The binder covers a mixed surface on a response regulatory domain-containing protein from unclassified Candidatus Omnitrophota. Leucines and tyrosines form a hydrophobic strip along one helix, with acidic residues at its edges and a proline-containing loop alongside.

Target sequence: MADKKVLIVEDDEDLQTLYGLYLQGESFEICKAYNGIQAIDAVQKFCPDVIVLDMIMPKMDGEAFFLYLRTQLRITNVPVIIASVNEKIPPQMYAHGIQATLRKPFTVEILVDKIREALANSETAAPHKIMSRLKPPKENK

Starting binder, 64 residues: ERKKRRKIFKEILKLLARVLKRFEKKLKKFTPDTDEEEIERYKVKFEMIAESIKTIREKLKREQ

Predicted starting complex, target first:
């Protein structure tokens, strides 16, 4: 029985501390990334079950990381929860599959609820239609 | 398990209280010339932490 793994992508140290401590209290395993570049490395090493992603960060912002995750790394089966001060999310991100959005300000308890919903959805259904379309193998055999 | 969880959340409250004190000092340094987007970002972060403290306190009261 392994704890579920949450990658928190957030440049603010206070919010990272808030999220990290609260989620650890809820029995999640946590990895912290403070920008999109660190998040790319963390995704591949930590293999998270869910990603919490802030849209505004230095160096590589949240949109850039999300599109890289979905289109270059082709990781489409990991739910992503967007945390944003803006209600408007770039339309191309919706096309690549967002599990949920949380408009700041929100409480950490709401964040936990969304994480648990994302994990439950991944276990009970096999919808993998977040823009990733695997073509069937050729049937020339 | 409840006792361990309560101890963790009490520690979280202590940390968040220190963060709010730091935020209070920063807010006092803002002037009418301070960039409005900077002020709004700080207010949003302050509100997230303050509401989280309130939520944690309510959780601890319910679990007594």
């Amino acid at each position: 029985m392994a704890d579920k793994k949450v990658l928190i992508v957030e440049d603010d140290e206070d919010l990272q501390t808030l999220y990290g401590l609260y989620l650890q209290g809820e029995s999640f395993e946590i990895c912290k990334a403070y920008n999109g570049i660190q998040a790319i490395d963390a995704v591949q090493k930590f293999c998270p079950d869910v990603i919490v992603l802030d849209m505004i960060m230095p160096k590589m912002d949240g949109e850039a990381f999300f599109l890289y995750l979905r289109t270059q790394l082709r990781i489409t089966n990991v739910p992503v929860i967007i945390a944003s001060v803006n209600e408007k999310i770039p339309p191309q991100m919706y096309a690549h599959g967002i599990q949920a959005t949380l408009r700041k300000p929100f409480t950490v308890e709401i964040l936990v609820d969304k994480i648990r919903e994302a994990l439950a959805n991944s276990e009970t259904a096999a919808p993998h239609k977040i823009m990733s379309r695997l073509k069937p193998p050729k049937e020339n055999k | 398990e409840r006792k361990k969880r309560r101890k963790i959340f009490k520690e979280i409250l202590k940390l968040l209280a220190r963060v709010l004190k730091r935020f209070e000092k920063k807010l006092k340094k803002f002037t009418p010339d301070t960039d409005e987007e900077e002020i709004e970002r700080y207010k949003v972060k302050f509100e997230m932490i303050a509401e989280s403290i309130k939520t944690i306190r309510e959780k601890l009261k319910r679990e007594q």

The binder's first helix follows target D14, L18, L21 and Y22, while its second runs from the acidic D11 and D12 across the K104–V108 loop to E109. All structures and binding effects here are computed, and only experiments could confirm them. Each design is compared with the parent sequence, the best one so far, and every substitution is in the binder.

Is a design with R41→K, K45→E, I49→T and S52→D better, worse or tied? Binder R41 forms a salt bridge with target D11, and K45 with D12 and D14. I49 grazes target L18, while S52 touches L18 and hydrogen-bonds to the V108 backbone.

Prediction: Worse. The complex cannot be modelled reliably. Glutamate at 45 could repel the aspartates that lysine attracts, but the substitutions cannot be judged separately.

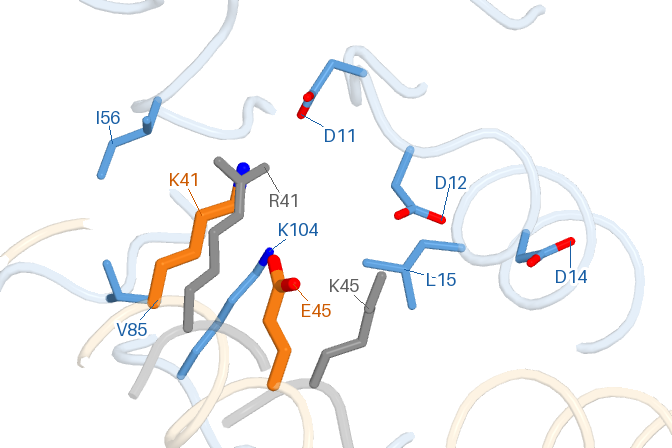
K45→E and R41→K near target D11, D12 and D14, with old side chains in gray, new ones in orange and target residues in blue. Here and below, any dashes link polar atoms that lie close in one sampled model; some don't hold up in repeat predictions, and the text doesn't count them.

What does R41→K alone do to binding, given the arginine's salt bridge to target D11?

Prediction: Binding is essentially unaltered. Lysine loses the bridge and only brushes target D12, so that particular pairing seems dispensable, at least while the positive charge remains.

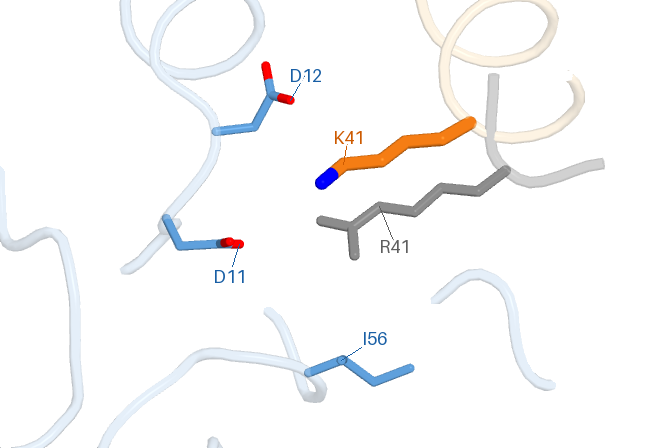
R41→K beside target D11, D12 and I56.

Could you tell me whether R5→Q gains or loses affinity? The arginine pairs with target E26.

Prediction: Neither gain nor loss. Glutamine hydrogen-bonds to the backbone of target G25, perhaps trading one modest peripheral contact for another.

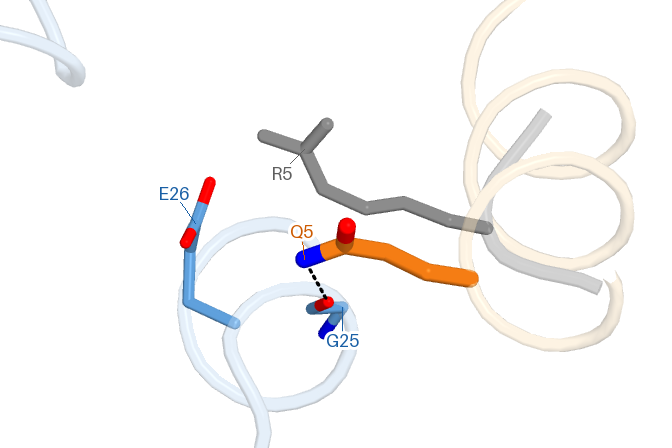
R5→Q with target G25 and E26.

Could R41→F, which replaces the partner of target D11 with an aromatic ring, weaken the interaction?

Prediction: Yes, it likely weakens it greatly, and no dependable pose emerges. Since lysine is tolerated, this acidic corner probably prefers a flexible, positive side chain to a rigid hydrophobic one.

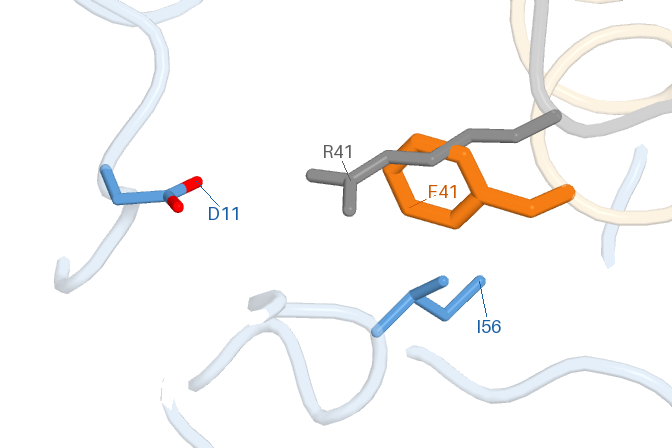
R41→F near target D11 and I56.

After S52→D alone, is binding more or less avid? The serine sits against target L18 and bonds to the V108 backbone.

Prediction: Far less avid, it seems, with the binder's placement uncertain. Burying a negative charge between hydrophobic side chains and backbone carbonyls is probably costly.

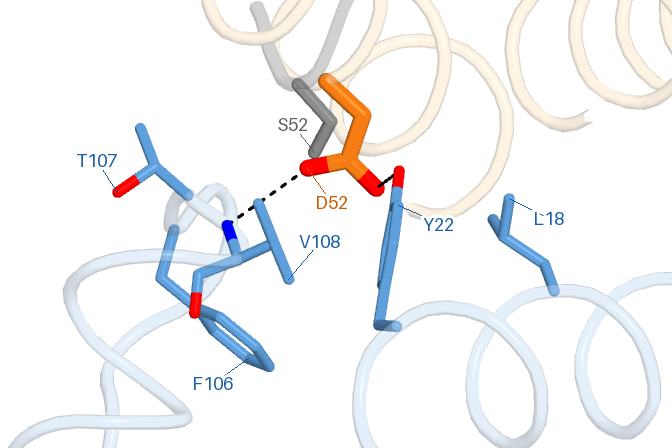
S52→D among target L18, Y22, F106, T107 and V108.

Is R22→M, R41→Y, K45→N and E47→L together better, worse or a tie? Binder R22, R41 and K45 pair with the target's aspartates, and E47 rests against target P105.

Prediction: Much worse. No convincing complex forms. Stripping the positive charges that face the acidic patch is a plausible cause, though no single substitution can be blamed.

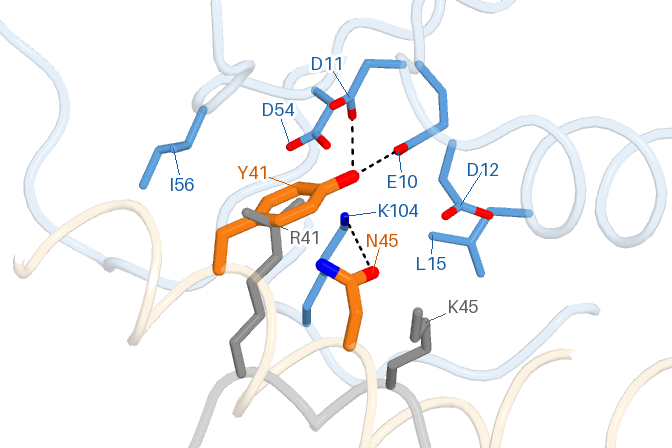
K45→N and R41→Y near target D11, D12, L15 and K104.

What is the consequence of I56→M, where the binder's isoleucine leans on target Y22?

Prediction: Little change in binding. Methionine keeps that contact, and binder S52 now reaches Y22 as F9 leaves it. Either hydrophobic side chain apparently serves.

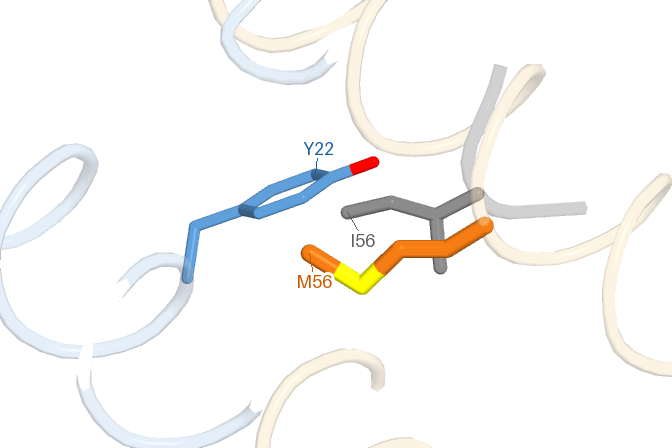
I56→M against target Y22.

Would you say E47→R gains or loses affinity? The glutamate lies against target P105.

Prediction: Neither. Arginine lies there too, suggesting that this contact uses the side chain's carbon stem and cares little about the charge at its tip.

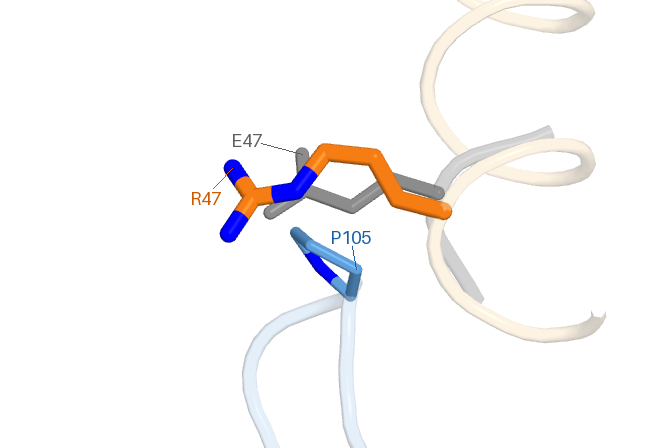
E47→R beside target P105.

Could F9→Y, R22→Q, K45→R and I56→V weaken the interaction? Binder F9 and I56 touch target Y22, while R22 and K45 pair with the acidic patch.

Prediction: Yes, they likely do. The pose is unreliable, so the cause stays open, but mostly conservative substitutions can evidently add up to a predicted loss.

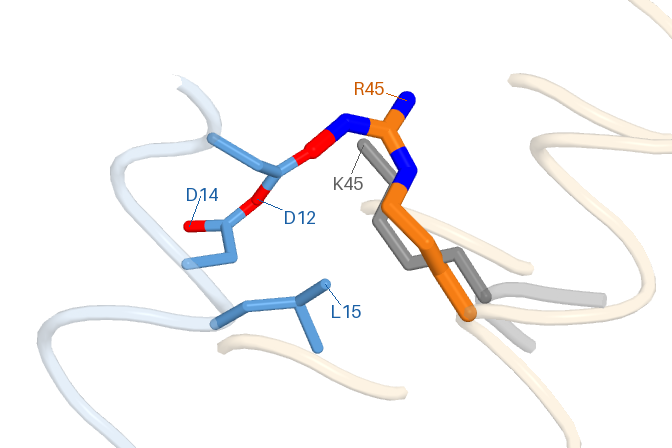
K45→R with target D12, D14 and L15.

Does V19→N, at a valine touching target D14, make binding more or less avid?

Prediction: Apparently neither. Asparagine makes only glancing contact with target T17, so the valine's contact probably contributes little. The parent sequence is still the starting binder.

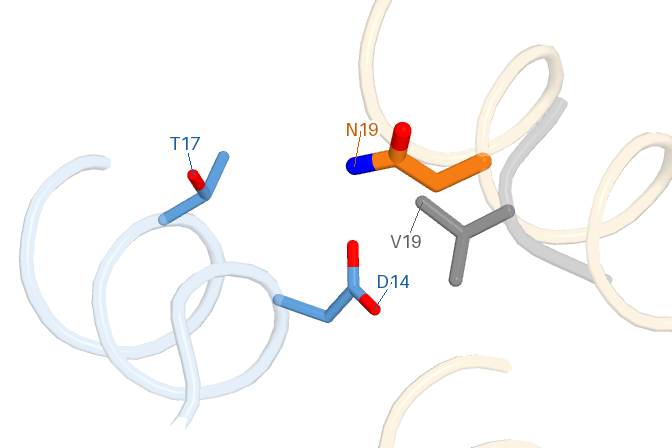
V19→N near target D14 and T17.

Is T55→L better, worse or tied? The threonine sits against target E109.

Prediction: Much better, and this becomes the parent sequence. Leucine only skims target Y22, T107 and E109, which hardly explains so large a gain. The first helix also shifts its contacts: binder K4 bonds to the target Q24 backbone, E11 meets L21 and I12 meets L18, while R5, F9 and L16 lose their partners. Leucine favors helices more than threonine does, so it may help by steadying the binder.

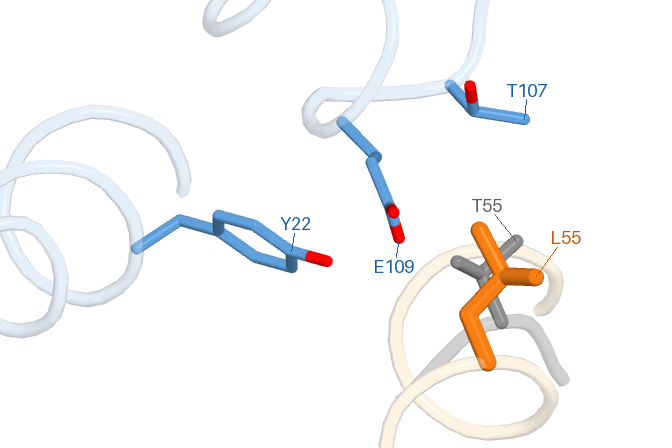
T55→L with target Y22, T107 and E109.

How do R22→K, V44→R, K45→R and K59→N affect binding? Binder R22 and K45 pair with the target's aspartates, V44 touches K104 and P105, and K59 pairs with E109.

Prediction: Greatly reduced binding, with no trustworthy pose. Arginine at 44 might crowd or repel target K104, and asparagine cannot keep the salt bridge at 59, but neither effect is isolated.

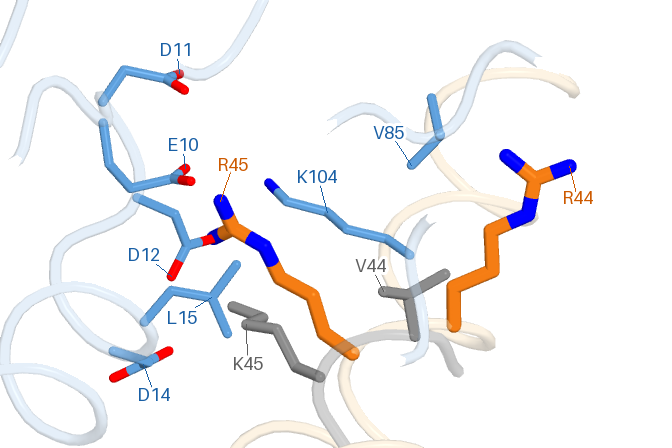
K45→R and V44→R, laid onto the earlier design's pose, near target D12, D14, V85 and K104.

Can you tell whether V19→F, E47→Q, E51→Q and L55→V gain or lose affinity? Binder V19 touches target D14 and E47 touches P105, while E51 and L55 lie lightly against the T107 region.

Prediction: The design loses affinity. Yet F19 adds target T17, Q47 keeps P105, Q51 skims the loop and V55 settles against T107 and E109. The first helix regains its earlier contacts, so giving up L55 may be part of the cost.

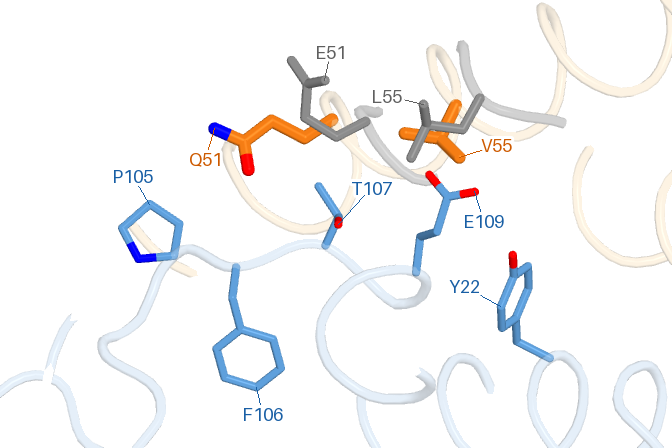
L55→V and E51→Q with target Y22, P105, F106, T107 and E109.

Might V19→E, M48→I, S52→A and L55→R weaken the interaction? Binder M48 nestles among target L15, Y19, K104, P105 and F106. V19 touches target D14, S52 now touches Y22, and L55 skims Y22, T107 and E109.

Prediction: Yes, probably severely, and the binder has no settled placement. Branched isoleucine may fit methionine's pocket poorly and glutamate may repel target D14, although the group hides each one's share.

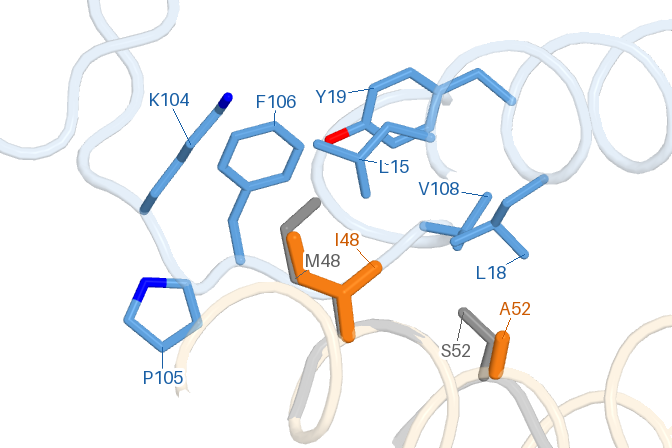
M48→I and S52→A among target L15, L18, Y19, P105, F106 and V108.

After E11→D, E47→I, I56→L and K59→V, is binding more or less avid? These binder positions meet target L21, P105, Y22 and E109, respectively.

Prediction: Much less avid, it seems. I47 and L56 keep their partners, but the shorter D11 and V59 of the binder make no lasting contact. Losing reach and the salt bridge to target E109 could both matter.

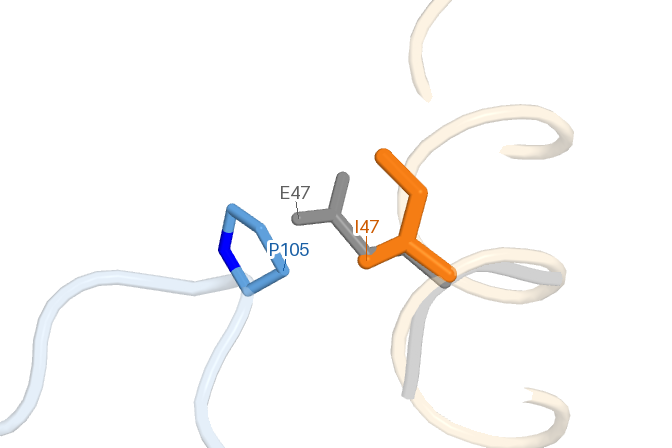
E47→I beside target P105.

Is I8→M better, worse or tied? The isoleucine just reaches target L21 and G25.

Prediction: Much worse. Methionine lies against G25, and the first helix loses the contacts that arrived with L55, recovering some older ones. That shift may matter, but the contacts do not account for the size of the drop.

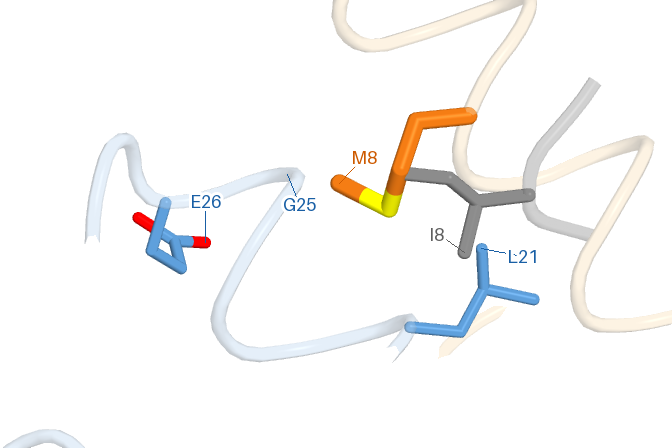
I8→M near target L21, G25 and E26.

What does S52→N do to binding? In the parent sequence, this serine touches target Y22.

Prediction: Enhanced binding, and N52 is carried forward alongside L55. Asparagine contacts target L18, T107 and V108 and hydrogen-bonds to the backbone of F106 and V108. Its neutral amide can both donate and accept hydrogen bonds, which probably explains why it suits a site where the similarly shaped, charged aspartate fares so badly.

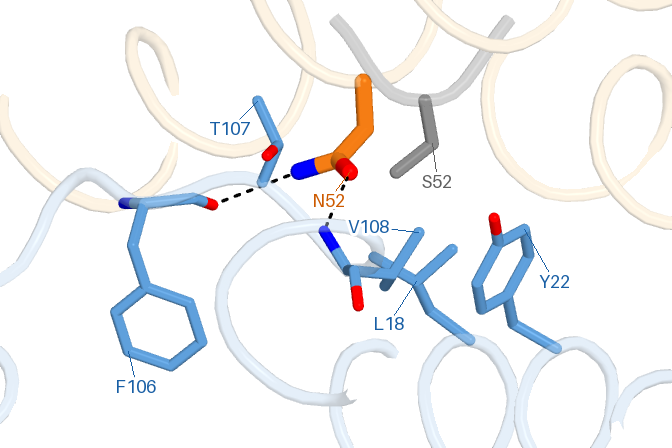
S52→N among target L18, Y22, F106, T107 and V108.

Would you expect I8→F, I12→V, V19→I and F46→L to gain or lose affinity? Binder I8 touches target L21, I12 touches L21 and Y22, V19 touches D14, and F46 has no steady partner.

Prediction: The design gains affinity and becomes the parent sequence. F8 spreads across target L21, Y22 and G25, V12 and I19 keep their predecessors' contacts, and L46 stays clear of the target. Binder K45 gives up D14. A larger residue at 8 beside a smaller one at 12 may fit the strip better, but the credit belongs to the group.

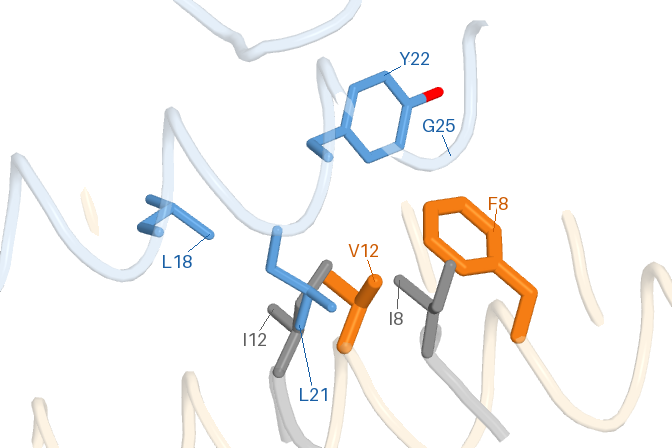
I12→V and I8→F with target L18, L21, Y22 and G25.

Could V12→W weaken the interaction? The valine rests on target L21 and Y22.

Prediction: Yes, it likely weakens it sharply. Tryptophan additionally reaches target L18 and V108, but binder E11, L15 and V44 each lose a contact. The bulky ring probably disturbs the surrounding fit, so touching more of the target need not help.

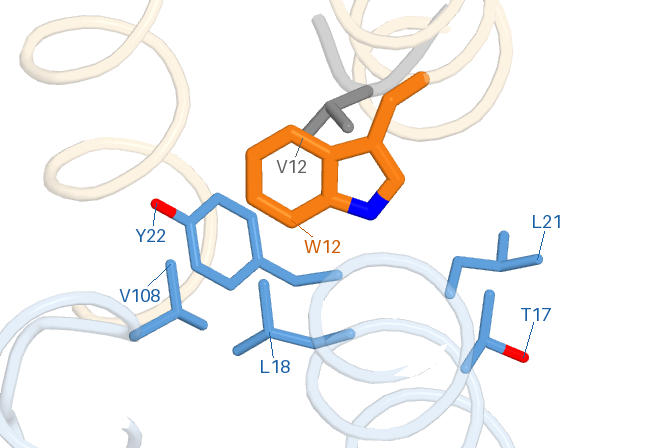
V12→W among target T17, L18, L21, Y22 and V108.

The best design overall carries I8→F, I12→V, V19→I, F46→L, S52→N and T55→L. It has a confidently modelled interface and is predicted to bind far better than the starting binder.

Final sequence: ERKKRRKFFKEVLKLLARILKRFEKKLKKFTPDTDEEEIERYKVKLEMIAENIKLIREKLKREQ

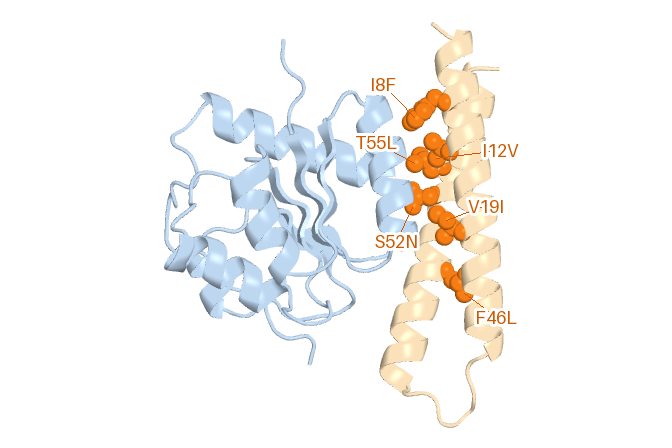
The whole final complex, with the target in pale blue, the binder in pale orange and side chains that differ from the start as orange spheres.

What does this target want from a binder? Along its L18, L21 and Y22 strip, the predictions favor fitted hydrophobic side chains: binder F8, a modest aliphatic residue at 12, and L15 and L16. At the target's K104–V108 loop, they favor a neutral amide at 52 to bond with the backbone and leucine at 55, the two gains traced to single substitutions. Binder V44 and M48 supply hydrophobic contact there, although neither is tested alone.

At the acidic edges, the predictions favor keeping positive charge, with binder R22 facing target D14, K45 facing D12, K59 facing E109, and arginine or lysine at 41. For all but 41, that evidence comes from contacts and grouped substitutions. Binder positions 5, 19, 47 and 56 tolerate some variation. The predictions argue against aspartate at 52, phenylalanine at 41, methionine at 8, tryptophan at 12, and wholesale removal of the charges facing the target's aspartates.